# Editing a minibinder against the AP complex sigma subunit

A phenylalanine projects from a short helix of the target, the AP complex subunit sigma from Saccharomycetales, close to a leucine and an asparagine-rich loop. A 64-residue minibinder was edited against this site. None of these binders was made or assayed; every structure and outcome is a prediction.

Target sequence: MAIQFLLALNRQGKTRVSKWYVNASDEEKWKTESQVHKLICSRDHKNQSNFVQFQSRKLVYKRYAGLFFCFCIDVQDNELSYLESIRLLVEVLDSYFNNVCELDLVFNFYKVSEVIDEMFLSGEIEETSKDVILQRVQETAKLD

Starting binder: MSLEEKAELMAIAYKEYKDLKILLNAAEDYKKEGGDPDDYKEMKSGPDKMQDGLIDAVFYVLNN

Predicted complex (target, then binder):
């Protein structure tokens, strides 16, 4: 099916990227983001997989650049495909920003959203080529 | 705060971001070149704290 949401959270639980493909109020989003952070942090002290049950769904997450990147997917979805999608997202951002960091996400949130929109359409994986994603995002920057 | 005052502070914050990005990149390049992990941590210590502070300041300006 499709991801419900995509988050990037720092170590303190502050949201740096939030993309939702389902309807939710701002309050519901903040509540969910807090719950996701607590769940991920409580699991980091042991042999933990990058997959965890969350409500009636699954979270796929991984730490990159000091941030936790997290996708909420259906229980029927392939966790490994979405873990690879996290890696691809970070690779694209790292190439675009040169050693991507939290500041890049804060100061360039609009461009980060454009990268995500090239990768996903209505929460479904749309583009899997790093070079194609980068070309499209760089072309948009030139037109703006 | 007025829109003009916010714009002035954001221009300062953007310049600080660019300067800080240079320091962060230098630390990452040192690590990529096989630099000592303890030296890398020392190189990042100050810039990481400055990053956290700058981000907090940006959100304060935007929200007030």
């Amino acid at each position: 099916m499709a991801i419900q949401f995509l988050l990037a959270l720092n170590r303190q639980g502050k949201t740096r990227v939030s993309k939702w493909y389902v309807n939710a109020s701002d309050e519901e989003k903040w509540k969910t983001e807090s719950q996701v952070h607590k769940l991920i942090c409580s699991r980091d002290h042991k042999n933990q997989s990058n997959f965890v049950q969350f409500q009636s769904r699954k979270l796929v997450y991984k730490r990159y650049a000091g941030l936790f990147f997290c996708f909420c997917i259906d229980v029927q979805d392939n966790e490994l495909s979405y873990l690879e999608s996290i890696r691809l997202l970070v690779e694209v951002l790292d190439s675009y920003f040169n050693n991507v960091c939290e500041l890049d996400l804060v100061f360039n949130f609009y461009k980060v959203s454009e990268v995500i929109d090239e990768m996903f359409l209505s929460g479904e994986i749309e583009e899997t080529s790093k070079d194609v994603i980068l070309q499209r995002v760089q072309e948009t920057a030139k037109l703006d | 705060m007025s829109l003009e005052e916010k714009a002035e502070l954001m221009a300062i914050a953007y310049k600080e971001y660019k300067d800080l990005k240079i320091l962060l990149n230098a630390a990452e390049d040192y690590k990529k070149e096989g630099g000592d992990p303890d030296d890398y941590k020392e190189m990042k210590s100050g810039p990481d704290k400055m990053q956290d502070g700058l981000i907090d300041a940006v959100f304060y300006v935007l929200n007030n």

At the start, the binder's first helix ran from target F107, past L103 and D104, to the loop around N99. Its second helix lay against E102, L103, V106 and F107. Each step edited the best design so far and was judged against it.

## Step 1: E28M + I55L

E28M + I55L gave a large predicted loss. Binder E28, on the first helix, had touched target N99, while I55, on the second, had rested against E102, L103 and V106. The variant could not be placed reliably, and the edits' effects could not be separated.

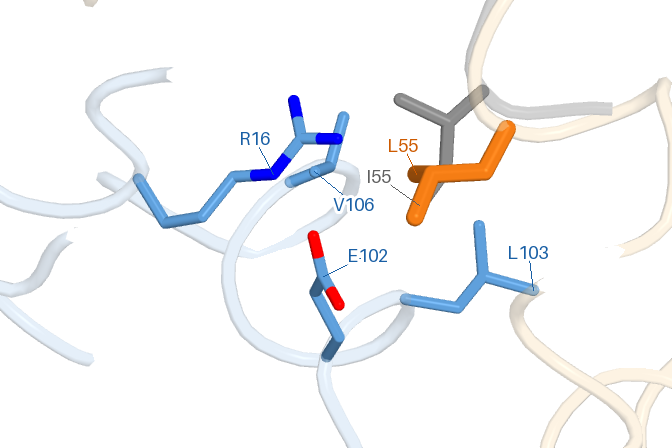
I55L beside target R16, E102, L103 and V106, with the old side chain gray, the new one orange and target residues blue. Here and below, any dashes link polar atoms that lie close in one sampled model; the discussion ignores those that don't recur across predictions.

## Step 2: L20F

L20F was predicted to weaken binding greatly. The ring kept the leucine's contact with target L103 and added C101, while binder L24 reached N99 and C101. However, binder A13 left F107 and K32 lost its hydrogen bond to N99, suggesting that the extra bulk unsettled the first helix.

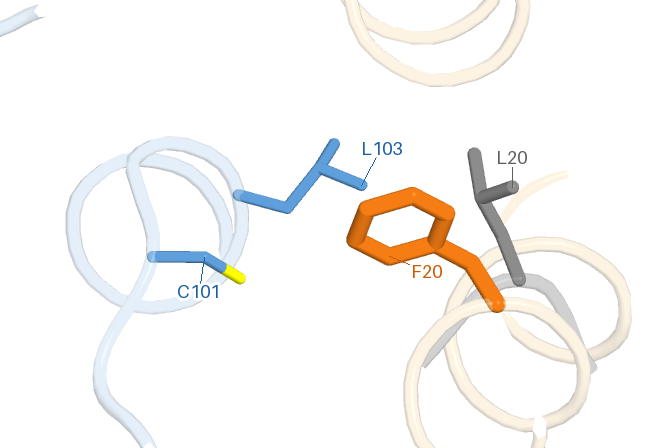
L20F with target C101 and L103.

## Step 3: I55L + F59D

I55L + F59D brought a predicted gain, and both edits were carried forward. Binder L55 kept target E102 and L103 but let go of V106. Position 59 also left V106, its new aspartate touching K14 and forming a salt bridge with R16. Elsewhere, binder D52 was no longer near the like-charged E102, and L54 lost F107. Better charge matching may have helped, though neither edit could be credited alone.

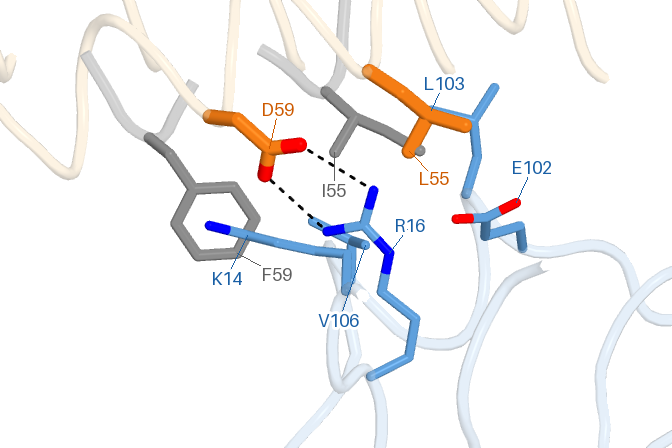
I55L + F59D with target K14, R16, E102, L103 and V106.

## Step 4: L20F + E28M

With L20F + E28M, the design was far less likely to bind, by the model. The original residues had touched target L103 and N99, respectively, but the variant found no dependable placement to show what went amiss.

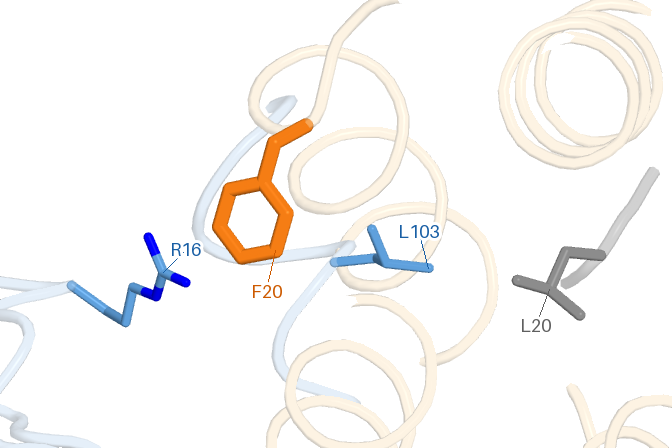
L20F, overlaid on the earlier design's pose, with target R16 and L103.

## Step 5: E28M

E28M alone was predicted to be damaging. Methionine touched target N99 just as glutamate had, so the contacts offered no clear explanation. A carboxylate may suit this polar loop better than a greasy side chain.

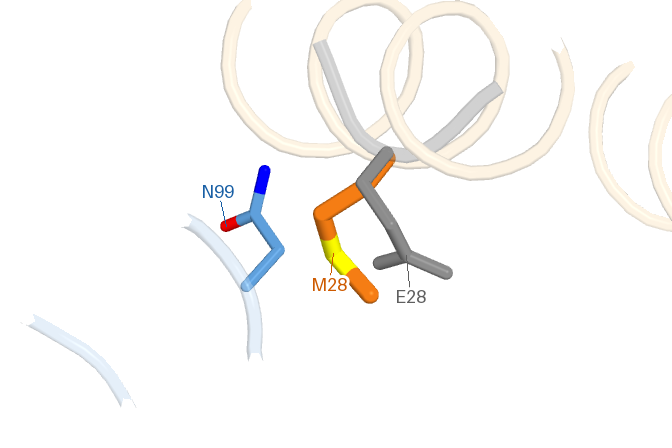
E28M beside target N99.

## Step 6: Y17K + L20V

A large predicted loss followed Y17K + L20V, with no trustworthy arrangement of the complex. Binder Y17 had lain against target L103, D104 and F107 and hydrogen-bonded to D104 and N108; L20 had touched L103. Losing the ring and shortening its neighbor probably left the hydrophobic patch poorly covered.

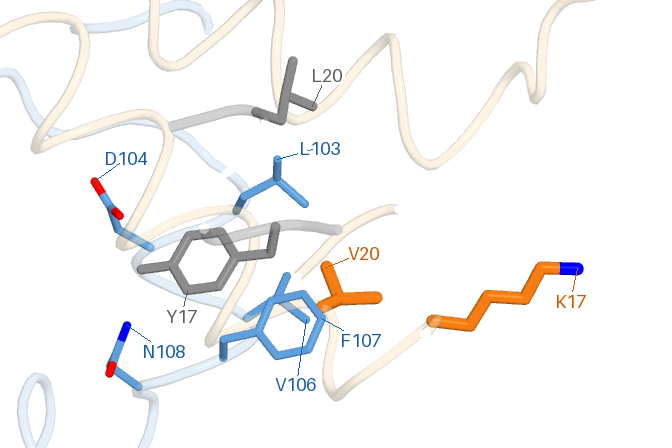
Y17K + L20V, overlaid on the earlier pose, with target L103, D104, V106, F107 and N108.

## Step 7: A13E

A13E was predicted to be severely damaging. The alanine, on the binder's first helix, had sat against target F107, and the variant's position became uncertain. A longer, charged side chain presumably fitted badly against that ring.

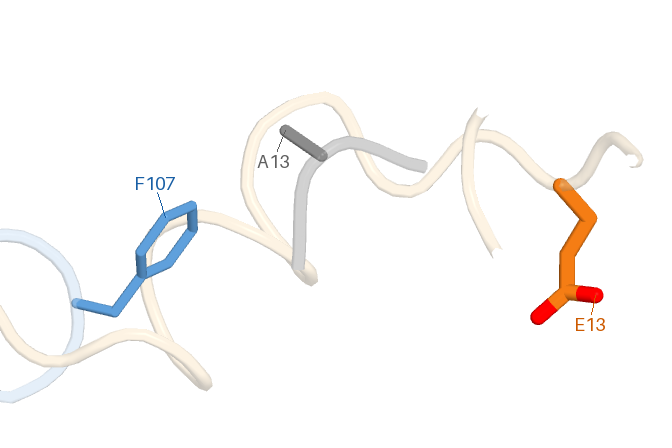
A13E, overlaid on the earlier pose, beside target F107.

## Step 8: L20F

L20F, now added to the design containing L55 and D59, was predicted to strengthen binding and was kept. As in step 2, the ring spanned target C101 and L103, and binder L24 reached C101. This time the A13 and K32 contacts survived. The altered second helix may have let the binder accommodate the ring.

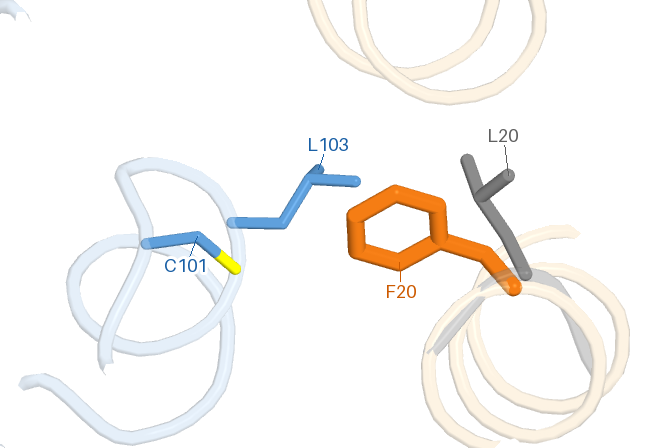
L20F against target C101 and L103.

## Step 9: E28M + L62K

E28M + L62K made the design much less likely to bind, by the model, and left its placement unresolved. Binder E28 had touched target N99, whereas L62, on the second helix, had made no consistent target contact. E28M had already been unfavorable alone, but the lysine's share remained unknown.

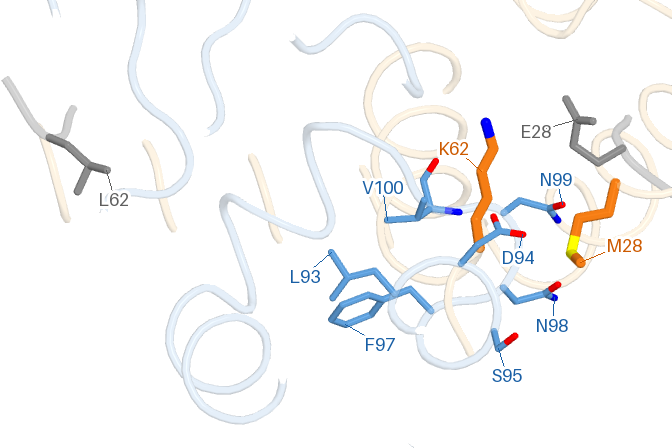
E28M + L62K, overlaid on the earlier pose, with target F97, N98, N99 and nearby residues.

## Step 10: L24F

L24F was predicted to be tolerated, with essentially no change, and was not adopted. The ring kept target C101 and added N99. Binder D29 gained a hydrogen bond to N99 and K32 a salt bridge with D94, while K21 fitted less closely against D104. These shifts may have offset one another.

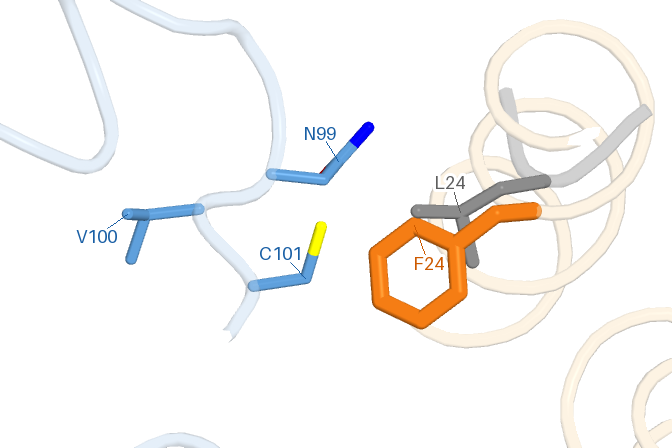
L24F with target N99, V100 and C101.

## Step 11: Y17M

Y17M produced a predicted loss. Methionine still lay against target L103, D104 and F107, but the hydrogen bonds to D104 and N108 disappeared. Tyrosine probably suited this spot because it combines a broad nonpolar face with a hydroxyl for the polar rim.

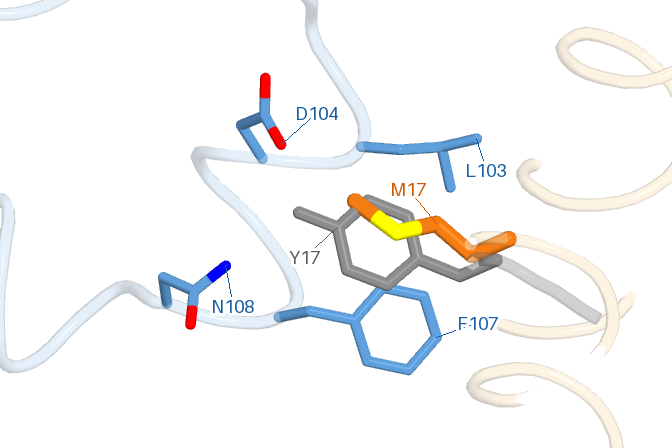
Y17M with target L103, D104, F107 and N108.

## Step 12: E28D

E28D was predicted to weaken binding. Aspartate retained the charge and the contact with target N99, yet binder N25 and K32 both lost their hydrogen bonds to that residue. Together with E28M, this suggested that glutamate's length and charge both mattered, perhaps by positioning its neighbors.

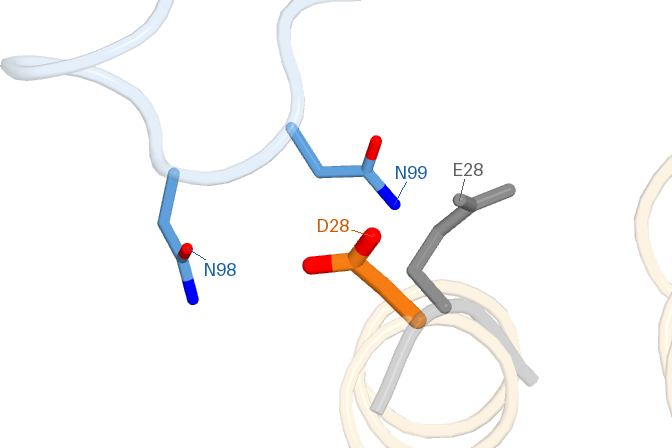
E28D beside target N98 and N99.

## Step 13: F20V

By the model, F20V was far less likely to bind. The binder's phenylalanine had covered target C101 and L103, and without it no reliable complex emerged. Valine was probably too short to fill that space, and it also favors helices less.

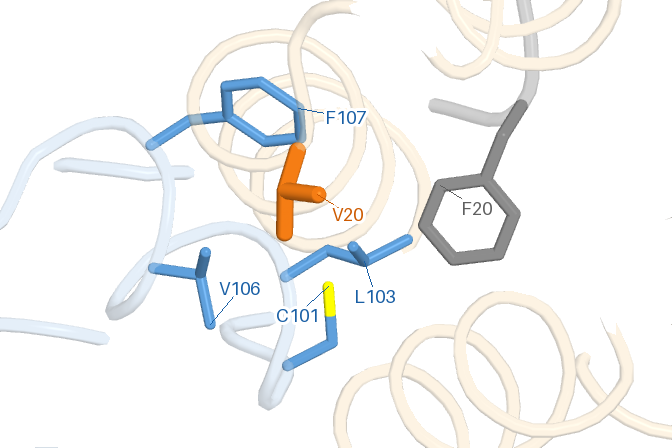
F20V, overlaid on the earlier pose, with target C101, L103, V106 and F107.

## Step 14: F20V + Q51N

F20V + Q51N was a large predicted loss, with no settled binding position. Besides removing the ring over target C101 and L103, it shortened binder Q51, on the second helix, which had touched L103 and hydrogen-bonded to its backbone. F20V alone had done comparable harm, obscuring any effect of Q51N.

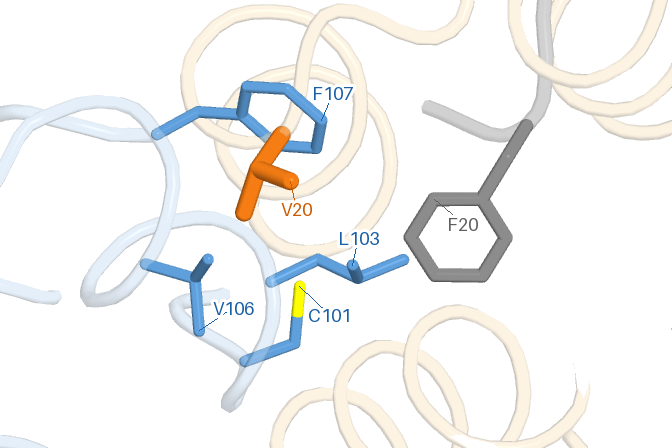
F20V from the paired edit, overlaid on the earlier pose, with target C101, L103, V106 and F107.

## Step 15: E28K + Q51V

E28K + Q51V was predicted to be highly damaging, and the binder could not be located with confidence. Lysine reversed the charge beside target N99, while valine could not reproduce glutamine's hydrogen bond to the L103 backbone. Either could have been responsible.

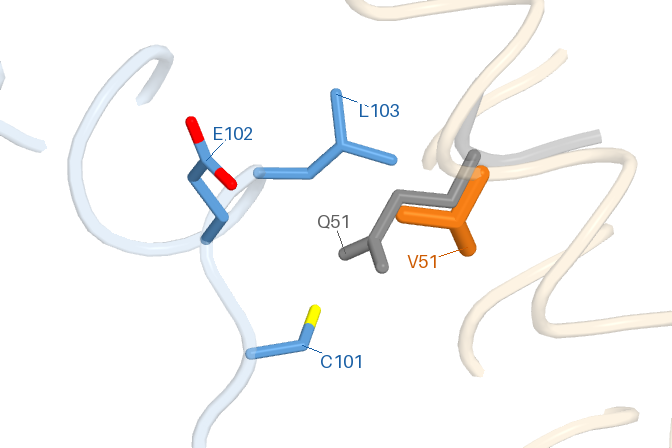
Q51V with target C101, E102 and L103.

## Step 16: L55F

For L55F, the result was a predicted loss. The ring kept target E102 and L103 and reached R16, but binder K21, on the other helix, lost its hydrogen bond to the F97 backbone. The added bulk may have nudged the binder away from the loop.

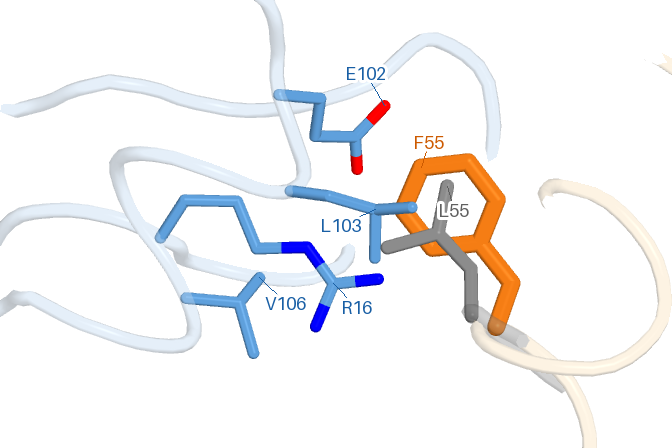
L55F with target R16, E102, L103 and V106.

## The final design

The best design was that of step 8, carrying L20F + I55L + F59D. It was a large predicted gain over the start, with a confidently modelled interface.

Final binder: MSLEEKAELMAIAYKEYKDFKILLNAAEDYKKEGGDPDDYKEMKSGPDKMQDGLLDAVDYVLNN

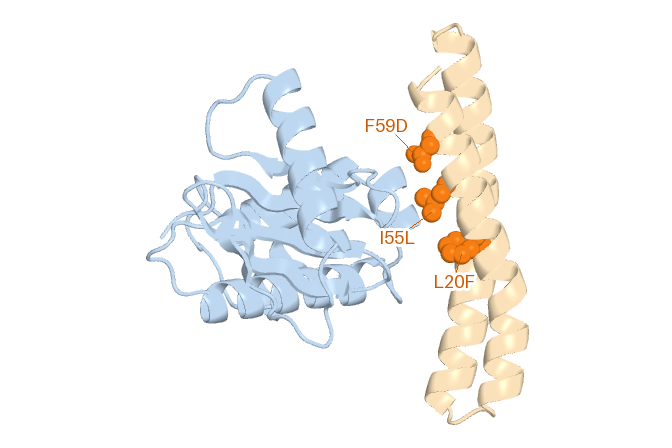
The whole final complex, with the target pale blue, the binder pale orange and side chains that differ from the start as orange spheres.

## What this target wants

The predictions favored close nonpolar cover over target C101, L103 and F107. On the binder, that meant a small alanine at 13, a tyrosine at 17 that also bonded to D104 and N108, and a phenylalanine at 20, which helped only once L55 and D59 were present. Binder Y14, L54 and V58 completed the cover, and position 24 accepted leucine or phenylalanine.

Around this patch, the favored design used polar side chains. Binder K21 paired with target D104 and bonded to the F97–N99 backbone, while N25, E28 and K32 gathered around N99. Binder Q51 bonded to the L103 backbone, though it was never varied alone. Leucine at 55 and an aspartate at 59, facing target K14 and R16, were favored as a pair.

The predictions argued against glutamate at binder position 13, replacing Y17, valine at 20, a shorter or nonpolar residue at 28, and phenylalanine at 55. Added contacts tended to pay off only when the existing hydrogen bonds to the target's loop survived.